# An antibody interface on BolA

The surface this antibody covers on the BolA protein from Rhodobacterales has three parts: a helical face rich in arginine and histidine, an adjoining strand with exposed backbone, and a glycine-rich loop carrying aspartates. All structures here are models, and every effect on binding is computed from them rather than measured.

Target: MRLDAQIRDRLQAAFRPQRLEVINESAQHAGHAGDDGSGESHWRVRISDESFEGQSRIARHRAIHAAIGRDLMDRIHALAIEIG

Starting antibody Fv: VH: QVQLQQSDAELVKPGASVKISCKASGYDFDNSKMHWAKQKPEQGLEWIGYIWPIDGYSKYNEKFKGKATLTADKSSSTAYMQLNSLTSEDSAVYFCKRFDVAHWGQGTTLTVSS VL: DIQMTQSPASLSVSVGETVTITCRASENIGKTLAWYQQKQGKSPQLLVYAASKLEDGVPSRFSGSGSGTQYSLKINSLQSEDFGSYYCQHSLRGPLTFGGGTRLEIK

Folding the sequences together gives this model.
Amino acid sequence: MRLDAQIRDRLQAAFRPQRLEVINESAQHAGHAGDDGSGESHWRVRISDESFEGQSRIARHRAIHAAIGRDLMDRIHALAIEIG
Amino acid sequence: QVQLQQSDAELVKPGASVKISCKASGYDFDNSKMHWAKQKPEQGLEWIGYIWPIDGYSKYNEKFKGKATLTADKSSSTAYMQLNSLTSEDSAVYFCKRFDVAHWGQGTTLTVSS
Amino acid sequence: DIQMTQSPASLSVSVGETVTITCRASENIGKTLAWYQQKQGKSPQLLVYAASKLEDGVPSRFSGSGSGTQYSLKINSLQSEDFGSYYCQHSLRGPLTFGGGTRLEIK
């Protein structure tokens, strides 16, 4: 299963969000020094979920990282998170 | 452009601690891993660990657990590595680097001498 | 952890010769491999990324190849400025281990 599908499935299971986009931005780094050759190094998540209300930015990020899991987070280099 | 500016060389005594800084600019510091490496002339490069600056989560090479502590200050876009209980084996050049393969700090030379 | 075995550890060669340095990974790293050149007293400088892609500004006499667990850096028609140390590093997942290095000396 590709990393985008795994990230999407884990976020969907953990939050059942109103909005979820999992975007592979690794291609924007192809042919540049940021390209590690994996094609799965740079990600953007756009997510809205009512469980984030009242949480700090750090708490929201920790919850999202925990849902993705350390095994997958260990494989990626950058993760931009947009909440709302 | 991405820049990683490390703190100046340190000369310290055995048993002391030191904190090396790496100020980052030109990218989204909070949301990207910052890595650290050690280099002794005869031993080549060793990976120490990384930190996610946004939440402070760190992963370490087992060899460096207890020796190194990685932190980050998001407001100043600065990563830190503290080295404890220094011995002559800790004398080395230490680099910060982004995940990406091209961007390294200039290195910080640590000399531990009695 | 993924182990990177680099060989040879040192090489003494003449200008104009062709050099091949190898790295073996303990598991498939999917071409997430970089080669660095390091001059004494300097930070490592990127030569090759993604196993085979040449960094901008690097002379075409450098080339990288490989896949899976076996990777090579080749330097054709070696020039006097090419001496120094060379390292591979994988970037599949942490820890991002380095090869042991190759010291390239002019004979």

Numbering runs sequentially along each chain. Antibody residues are marked heavy or light, and unmarked residues belong to the target. At the start, heavy CDR-H1 and CDR-H2 cover the helical face and strand, while CDR-H3 and the light chain meet the loop from G31 to S38. Each mutant is built on, and compared with, the template: the best design so far.

## The heavy loops and the helical face

Looking at heavy I54F, D55H and Y57F, the predicted binding verdict is unfavorable. Heavy F54 extends its contact from H61 to R57 and I58, heavy H55 adds a hydrogen bond to H65, and heavy F57 stays against R70. However, the salt bridge from heavy D30 to R57 disappears, as does packing on L79 and A33. The bulkier CDR-H2 may disturb its neighbors.

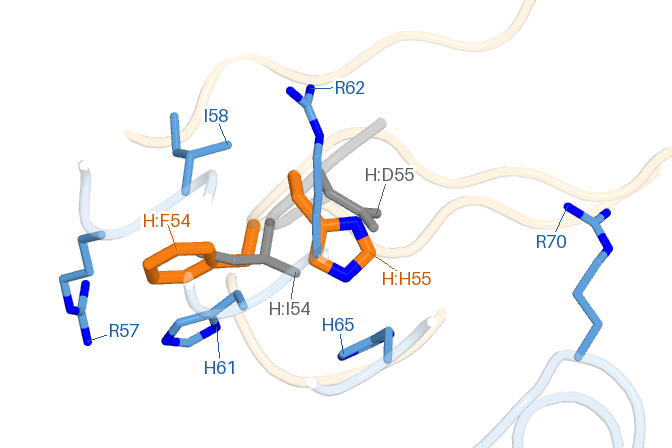
Heavy D55H and I54F near R57, I58, H61, R62 and H65, with old side chains gray, new ones orange and target residues blue. Only one of the repeated predictions is pictured each time, with dashes for its possible hydrogen bonds; only those that persist from model to model count as bonds in the text.

Heavy S32H and D55S may render the antibody far more potent at binding than the template. Heavy H32 rests against A78, which serine only grazed. Heavy S55 trades the aspartate's contacts with R62 for packing and a hydrogen bond at H65, a plausible fit for a small hydroxyl side chain. Heavy W52 also gains a hydrogen bond to the M73 backbone. Both swaps enter the template and share the credit.

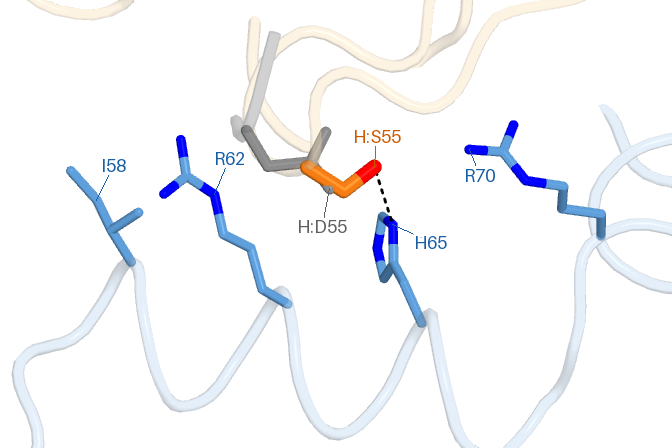
Heavy D55S beside R62 and H65.

Against the template, heavy S55Q with A102G is predicted to leave a much poorer binder. Heavy S55 was bonded to H65, and heavy A102 lay only lightly against A33. The mutant cannot be placed reliably on the target, so there are no new contacts to explain the result.

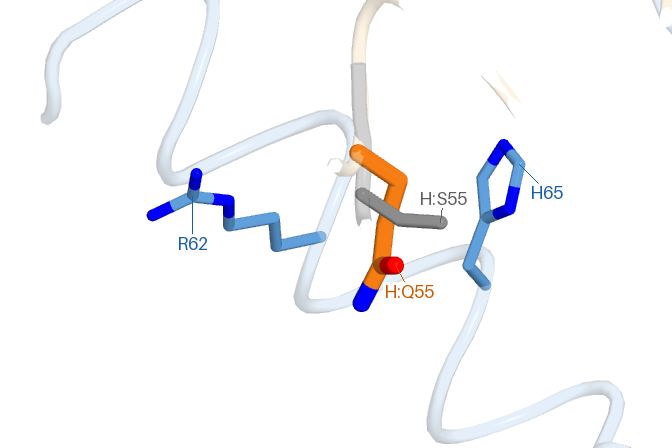
Heavy S55Q with R62 and H65.

Should heavy Y57M and D100A be adopted, the target is expected to be held more tightly. The flexible methionine keeps the tyrosine's packing on H65, R70 and M73, though not its hydrogen bond to the A66 backbone. In CDR-H3, alanine gives up the aspartate's contacts with G34, H42 and H77. Meanwhile heavy S55 reaches R62 and heavy F99 reaches G34. Removing a charge near the acidic loop may help, but the contacts alone do not account for the gain. Both swaps are kept.

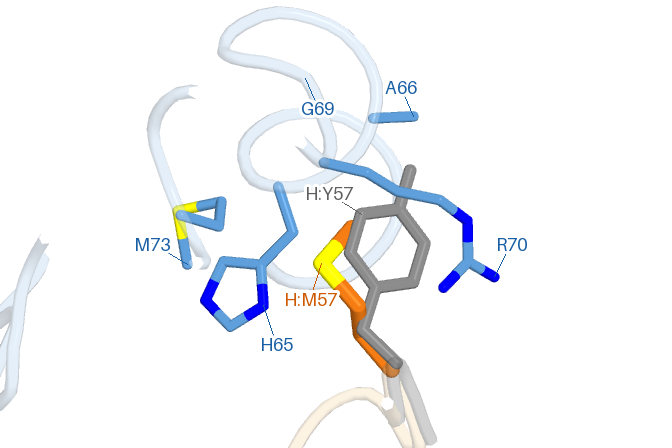
Heavy Y57M among H65, A66, R70 and M73.

## The strand and its surroundings

The variant with heavy N31S and light A50P shows a predicted loss in affinity. Heavy S31 keeps the backbone hydrogen bond to L79 but loses the asparagine's packing on L79 and A80. Light P50 settles against D36, which alanine only skimmed, while other contacts with G34 and S38 fall away. Thinner coverage of both strand and loop may be the cost.

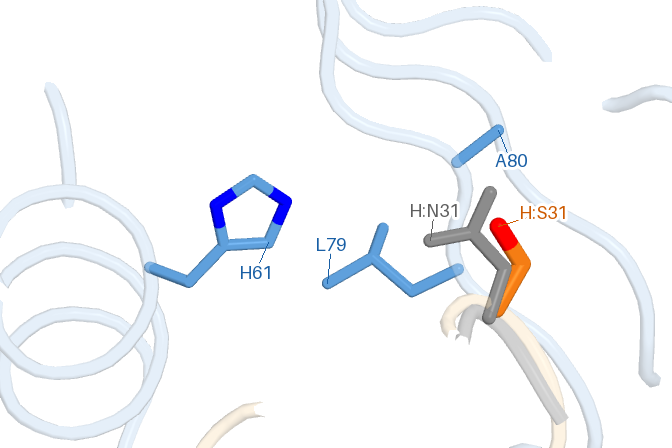
Heavy N31S next to L79 and A80.

Next come heavy N31L, heavy V101L and light G30D, a set predicted to underperform the template by a wide margin. Heavy L31 retains the backbone bond to L79 and the contact with A80, but no longer packs on L79. Heavy position 101 shifts from G34 to D36, and light position 30 remains at the fringe of G37. A leucine and an extra negative charge may suit the acidic loop poorly, though the blame cannot be divided.

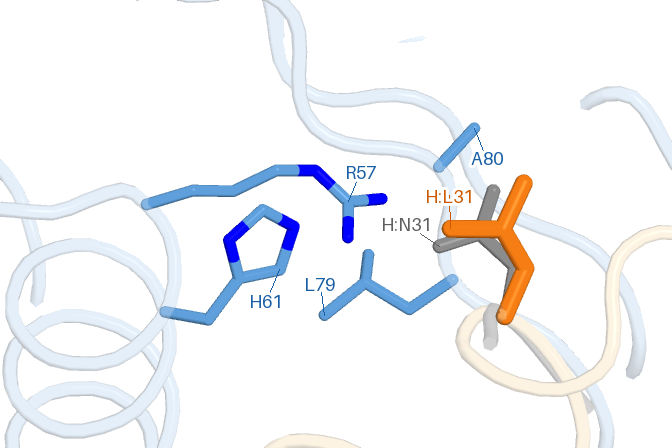
Heavy N31L with H61, L79 and A80.

For light L92I and G94P, the computed verdict on binding is unfavorable. Either residue at light position 92 makes little contact with R75. Light G94 forms a backbone hydrogen bond to D74, whereas proline merely leans on it. Proline has no backbone NH to donate, which probably explains the missing bond and may explain the decline.

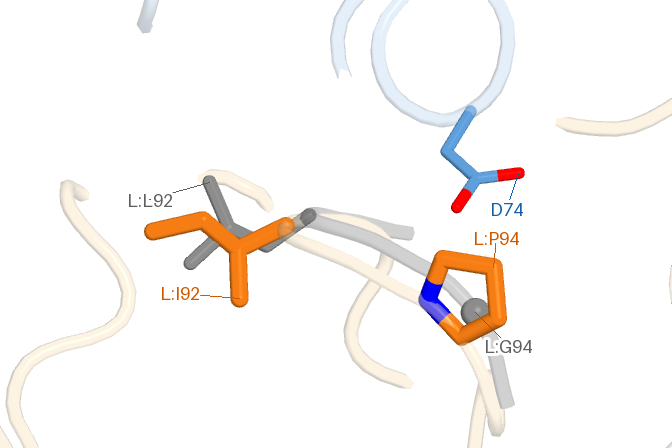
Light G94P and L92I, shown with D74.

Heavy H32N and M57N may make the antibody less potent at binding than the template. Heavy N32 hardly reaches A78, where histidine was seated. Heavy N57 only brushes H65, abandoning the methionine's packing there and on R70 and M73. Asparagine seems too small or too polar to fill these spaces.

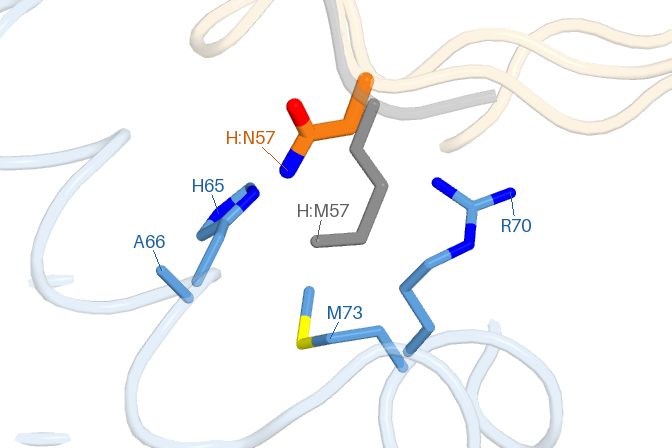
Heavy M57N facing H65, R70 and M73.

Compared with the template, heavy H32S with W52F is predicted to give a poorer binder. Returning to serine loosens the contact with A78. Heavy W52 spans H65, M73 and the stretch from I76 to L79, while phenylalanine lets go of H77 and L79. The broad indole ring appears better able to bridge helix and strand.

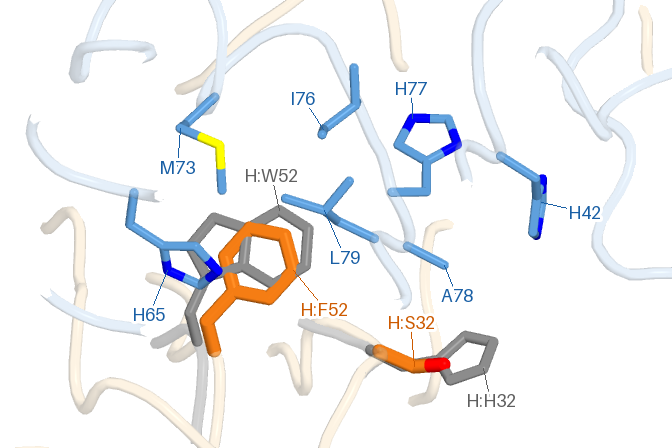
Heavy W52F and H32S near H65, M73 and I76 through L79.

## The glycine-rich loop and the helix end

If heavy V101P, light T32V and light Y49F are adopted, the models expect the target to be held more tightly. Heavy P101 adds A33 to the valine's contact with G34, and neighboring heavy A100 now packs on G34 and H77 and forms a backbone hydrogen bond to H42. Proline may fix CDR-H3 in a useful shape. Light V32 covers D36 and S38, as threonine did. Light F49, a framework residue, loses the tyrosine's hydrogen bonds to the G31 and H32 backbone but adds A33 to its packing. All three swaps join the template.

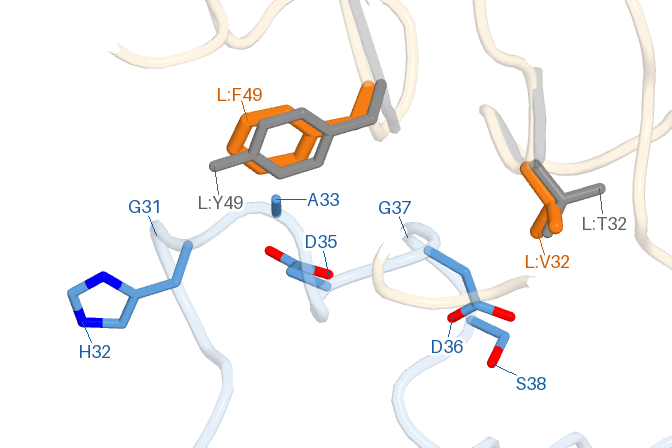
Light Y49F and T32V along the target loop from G31 to S38.

The variant combining heavy S55T, heavy P101D and light G94N shows a large predicted loss in affinity. Heavy T55 preserves the serine's contacts and adds H61. Heavy D101, however, draws back from A33 and G34, and its charge may be unwelcome near the loop's aspartates. Light N94 hydrogen-bonds to D74, as the glycine backbone did, and packs there too, but heavy K59 loses its salt bridge to that residue. A new contact can come at the expense of an existing one.

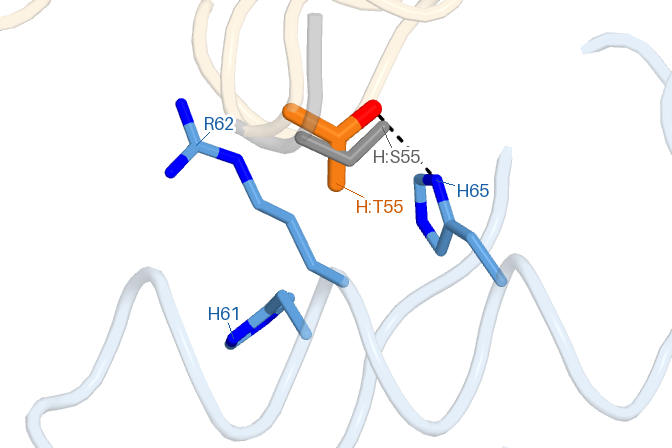
Heavy S55T beside H61, R62 and H65.

Heavy W52F, light V32T and light F49Y together are computed to fall far below the template. Heavy F52 loses the tryptophan's hold on H77, A78 and L79. Light T32 keeps S38 but releases D36, while light Y49 keeps its packing and recovers the hydrogen bonds to the loop backbone. Both mutants carrying heavy F52 lose strand contact and predicted affinity, which suggests that tryptophan matters, although neither tests it alone.

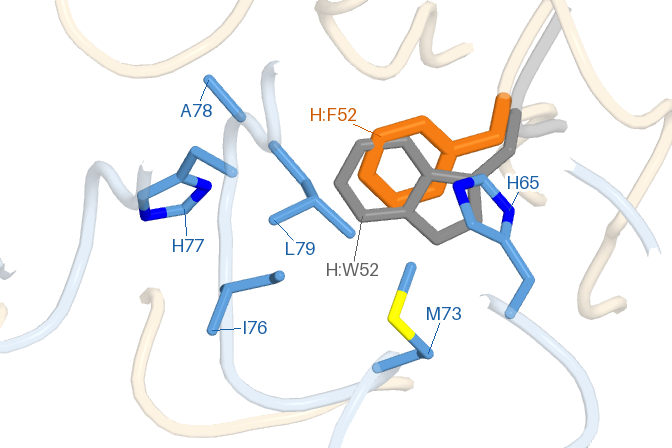
Heavy W52F with H65, M73 and I76 through L79.

## Charged residues and the loop's edge

Looking at heavy D30P with light S91D, the modelled binding verdict is unfavorable. Proline removes the heavy D30 salt bridge to R57 and makes no lasting contact of its own. Light D91 presses on D36 and H77, which serine scarcely met, bringing negative charge close to D36. Lost attraction and added repulsion could both contribute.

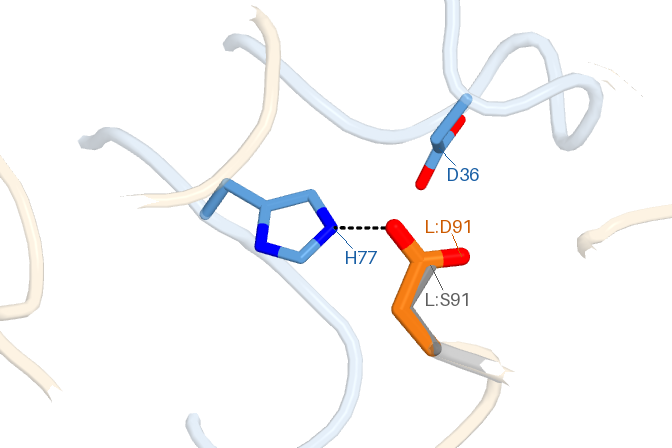
Light S91D near D36 and H77.

Heavy H32Y and light F49I may leave the antibody about as potent at binding as the template. Heavy Y32 keeps A78 and adds H42, and light S91 gains a hydrogen bond to D36. Light I49 retains only A33, losing G31, H32 and D35, and the light K53 salt bridge to D35 breaks. Gains and losses perhaps cancel, and the template stays as it is.

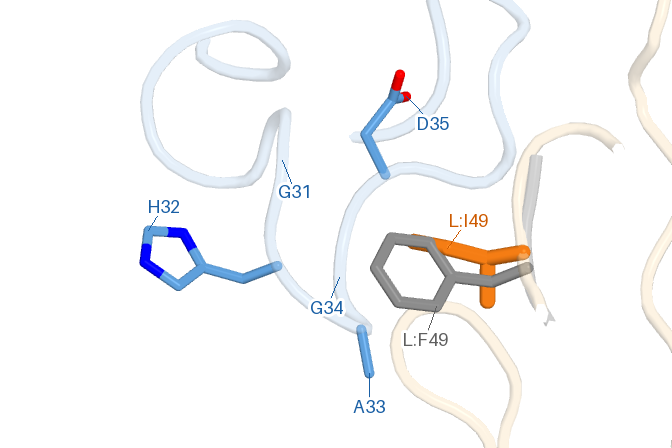
Light F49I beside the target loop from G31 to D35.

Against the template, heavy K33N with light G30K is predicted to make a much poorer binder. Heavy K33 hydrogen-bonds to the backbone of M73, D74 and I76, where carbonyls at a helix end suit a positive amine. The shorter asparagine holds I76 and the backbone bond to H77 but misses M73 and D74, and light G94 loses its bond to D74 as well. Light position 30 stays marginal at G37, making the heavy swap the likelier cause.

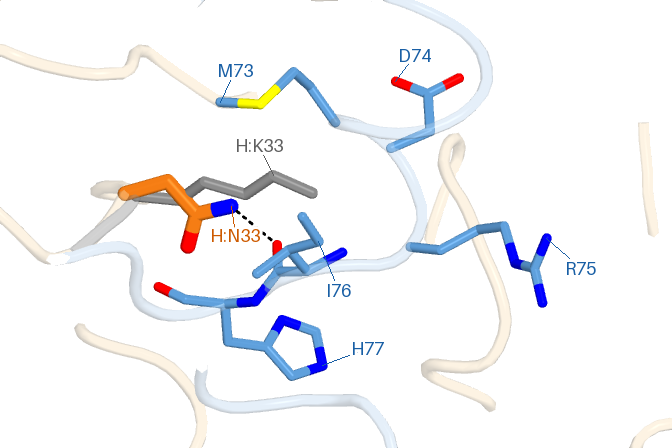
Heavy K33N facing M73, D74, I76 and H77.

Should light F49P and G94N be adopted, the target is predicted to be held far more weakly. Proline gives up the ring's packing on G31, H32, A33 and D35, and the light K53 salt bridge goes too. Light N94 again bonds to and packs on D74, while heavy K59 stops packing there. Since the mutant with light I49 lost much loop contact without a net penalty, a backbone strained by proline or crowding at D74 may matter here.

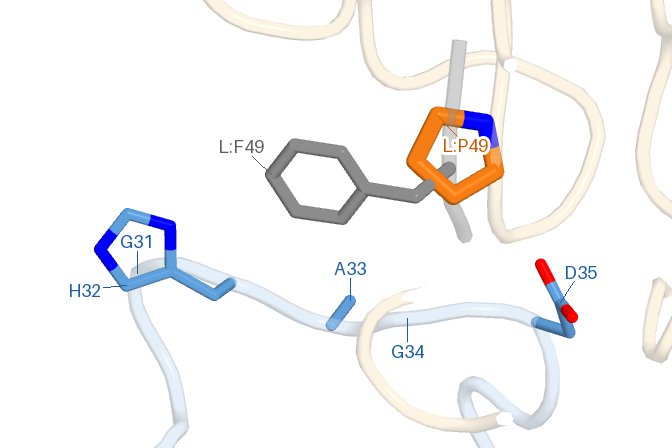
Light F49P with the target loop from G31 to D35.

## What this target wants from a binder

The best design overall carries heavy S32H, D55S, Y57M, D100A and V101P with light T32V and Y49F. It is predicted to bind far better than the starting antibody, with a confidently modelled interface.

Final design: VH: QVQLQQSDAELVKPGASVKISCKASGYDFDNHKMHWAKQKPEQGLEWIGYIWPISGMSKYNEKFKGKATLTADKSSSTAYMQLNSLTSEDSAVYFCKRFAPAHWGQGTTLTVSS VL: DIQMTQSPASLSVSVGETVTITCRASENIGKVLAWYQQKQGKSPQLLVFAASKLEDGVPSRFSGSGSGTQYSLKINSLQSEDFGSYYCQHSLRGPLTFGGGTRLEIK

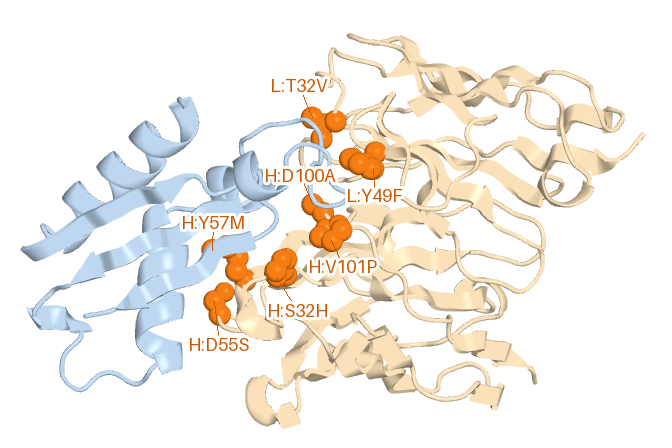
The whole final complex, with the target pale blue, the antibody pale orange and side chains that differ from the start as orange spheres.

Because swaps came in groups, preferences at single positions are inferences. At the center, the predictions favor the broad ring of heavy W52 between helix and strand, and the long, positive heavy K33 at the helix end. Along the strand they favor heavy N31 against L79 and an aromatic side chain at heavy 32 over A78. The helical face suits a small hydroxyl at heavy 55 and a long nonpolar side chain at heavy 57.

The glycine-rich loop favors nonpolar partners: heavy A100 and P101, light V32 and light F49, although isoleucine at light 49 is tolerated alongside heavy Y32. Around the edges, the favored design pairs heavy D30 with R57, heavy K59 with D74 and light K53 with D35, and keeps glycine at light 94.

The predictions argue against adding acids near D35 and D36, shortening the central side chains, crowding D74, and placing proline at heavy 30, light 49, light 50 or light 94.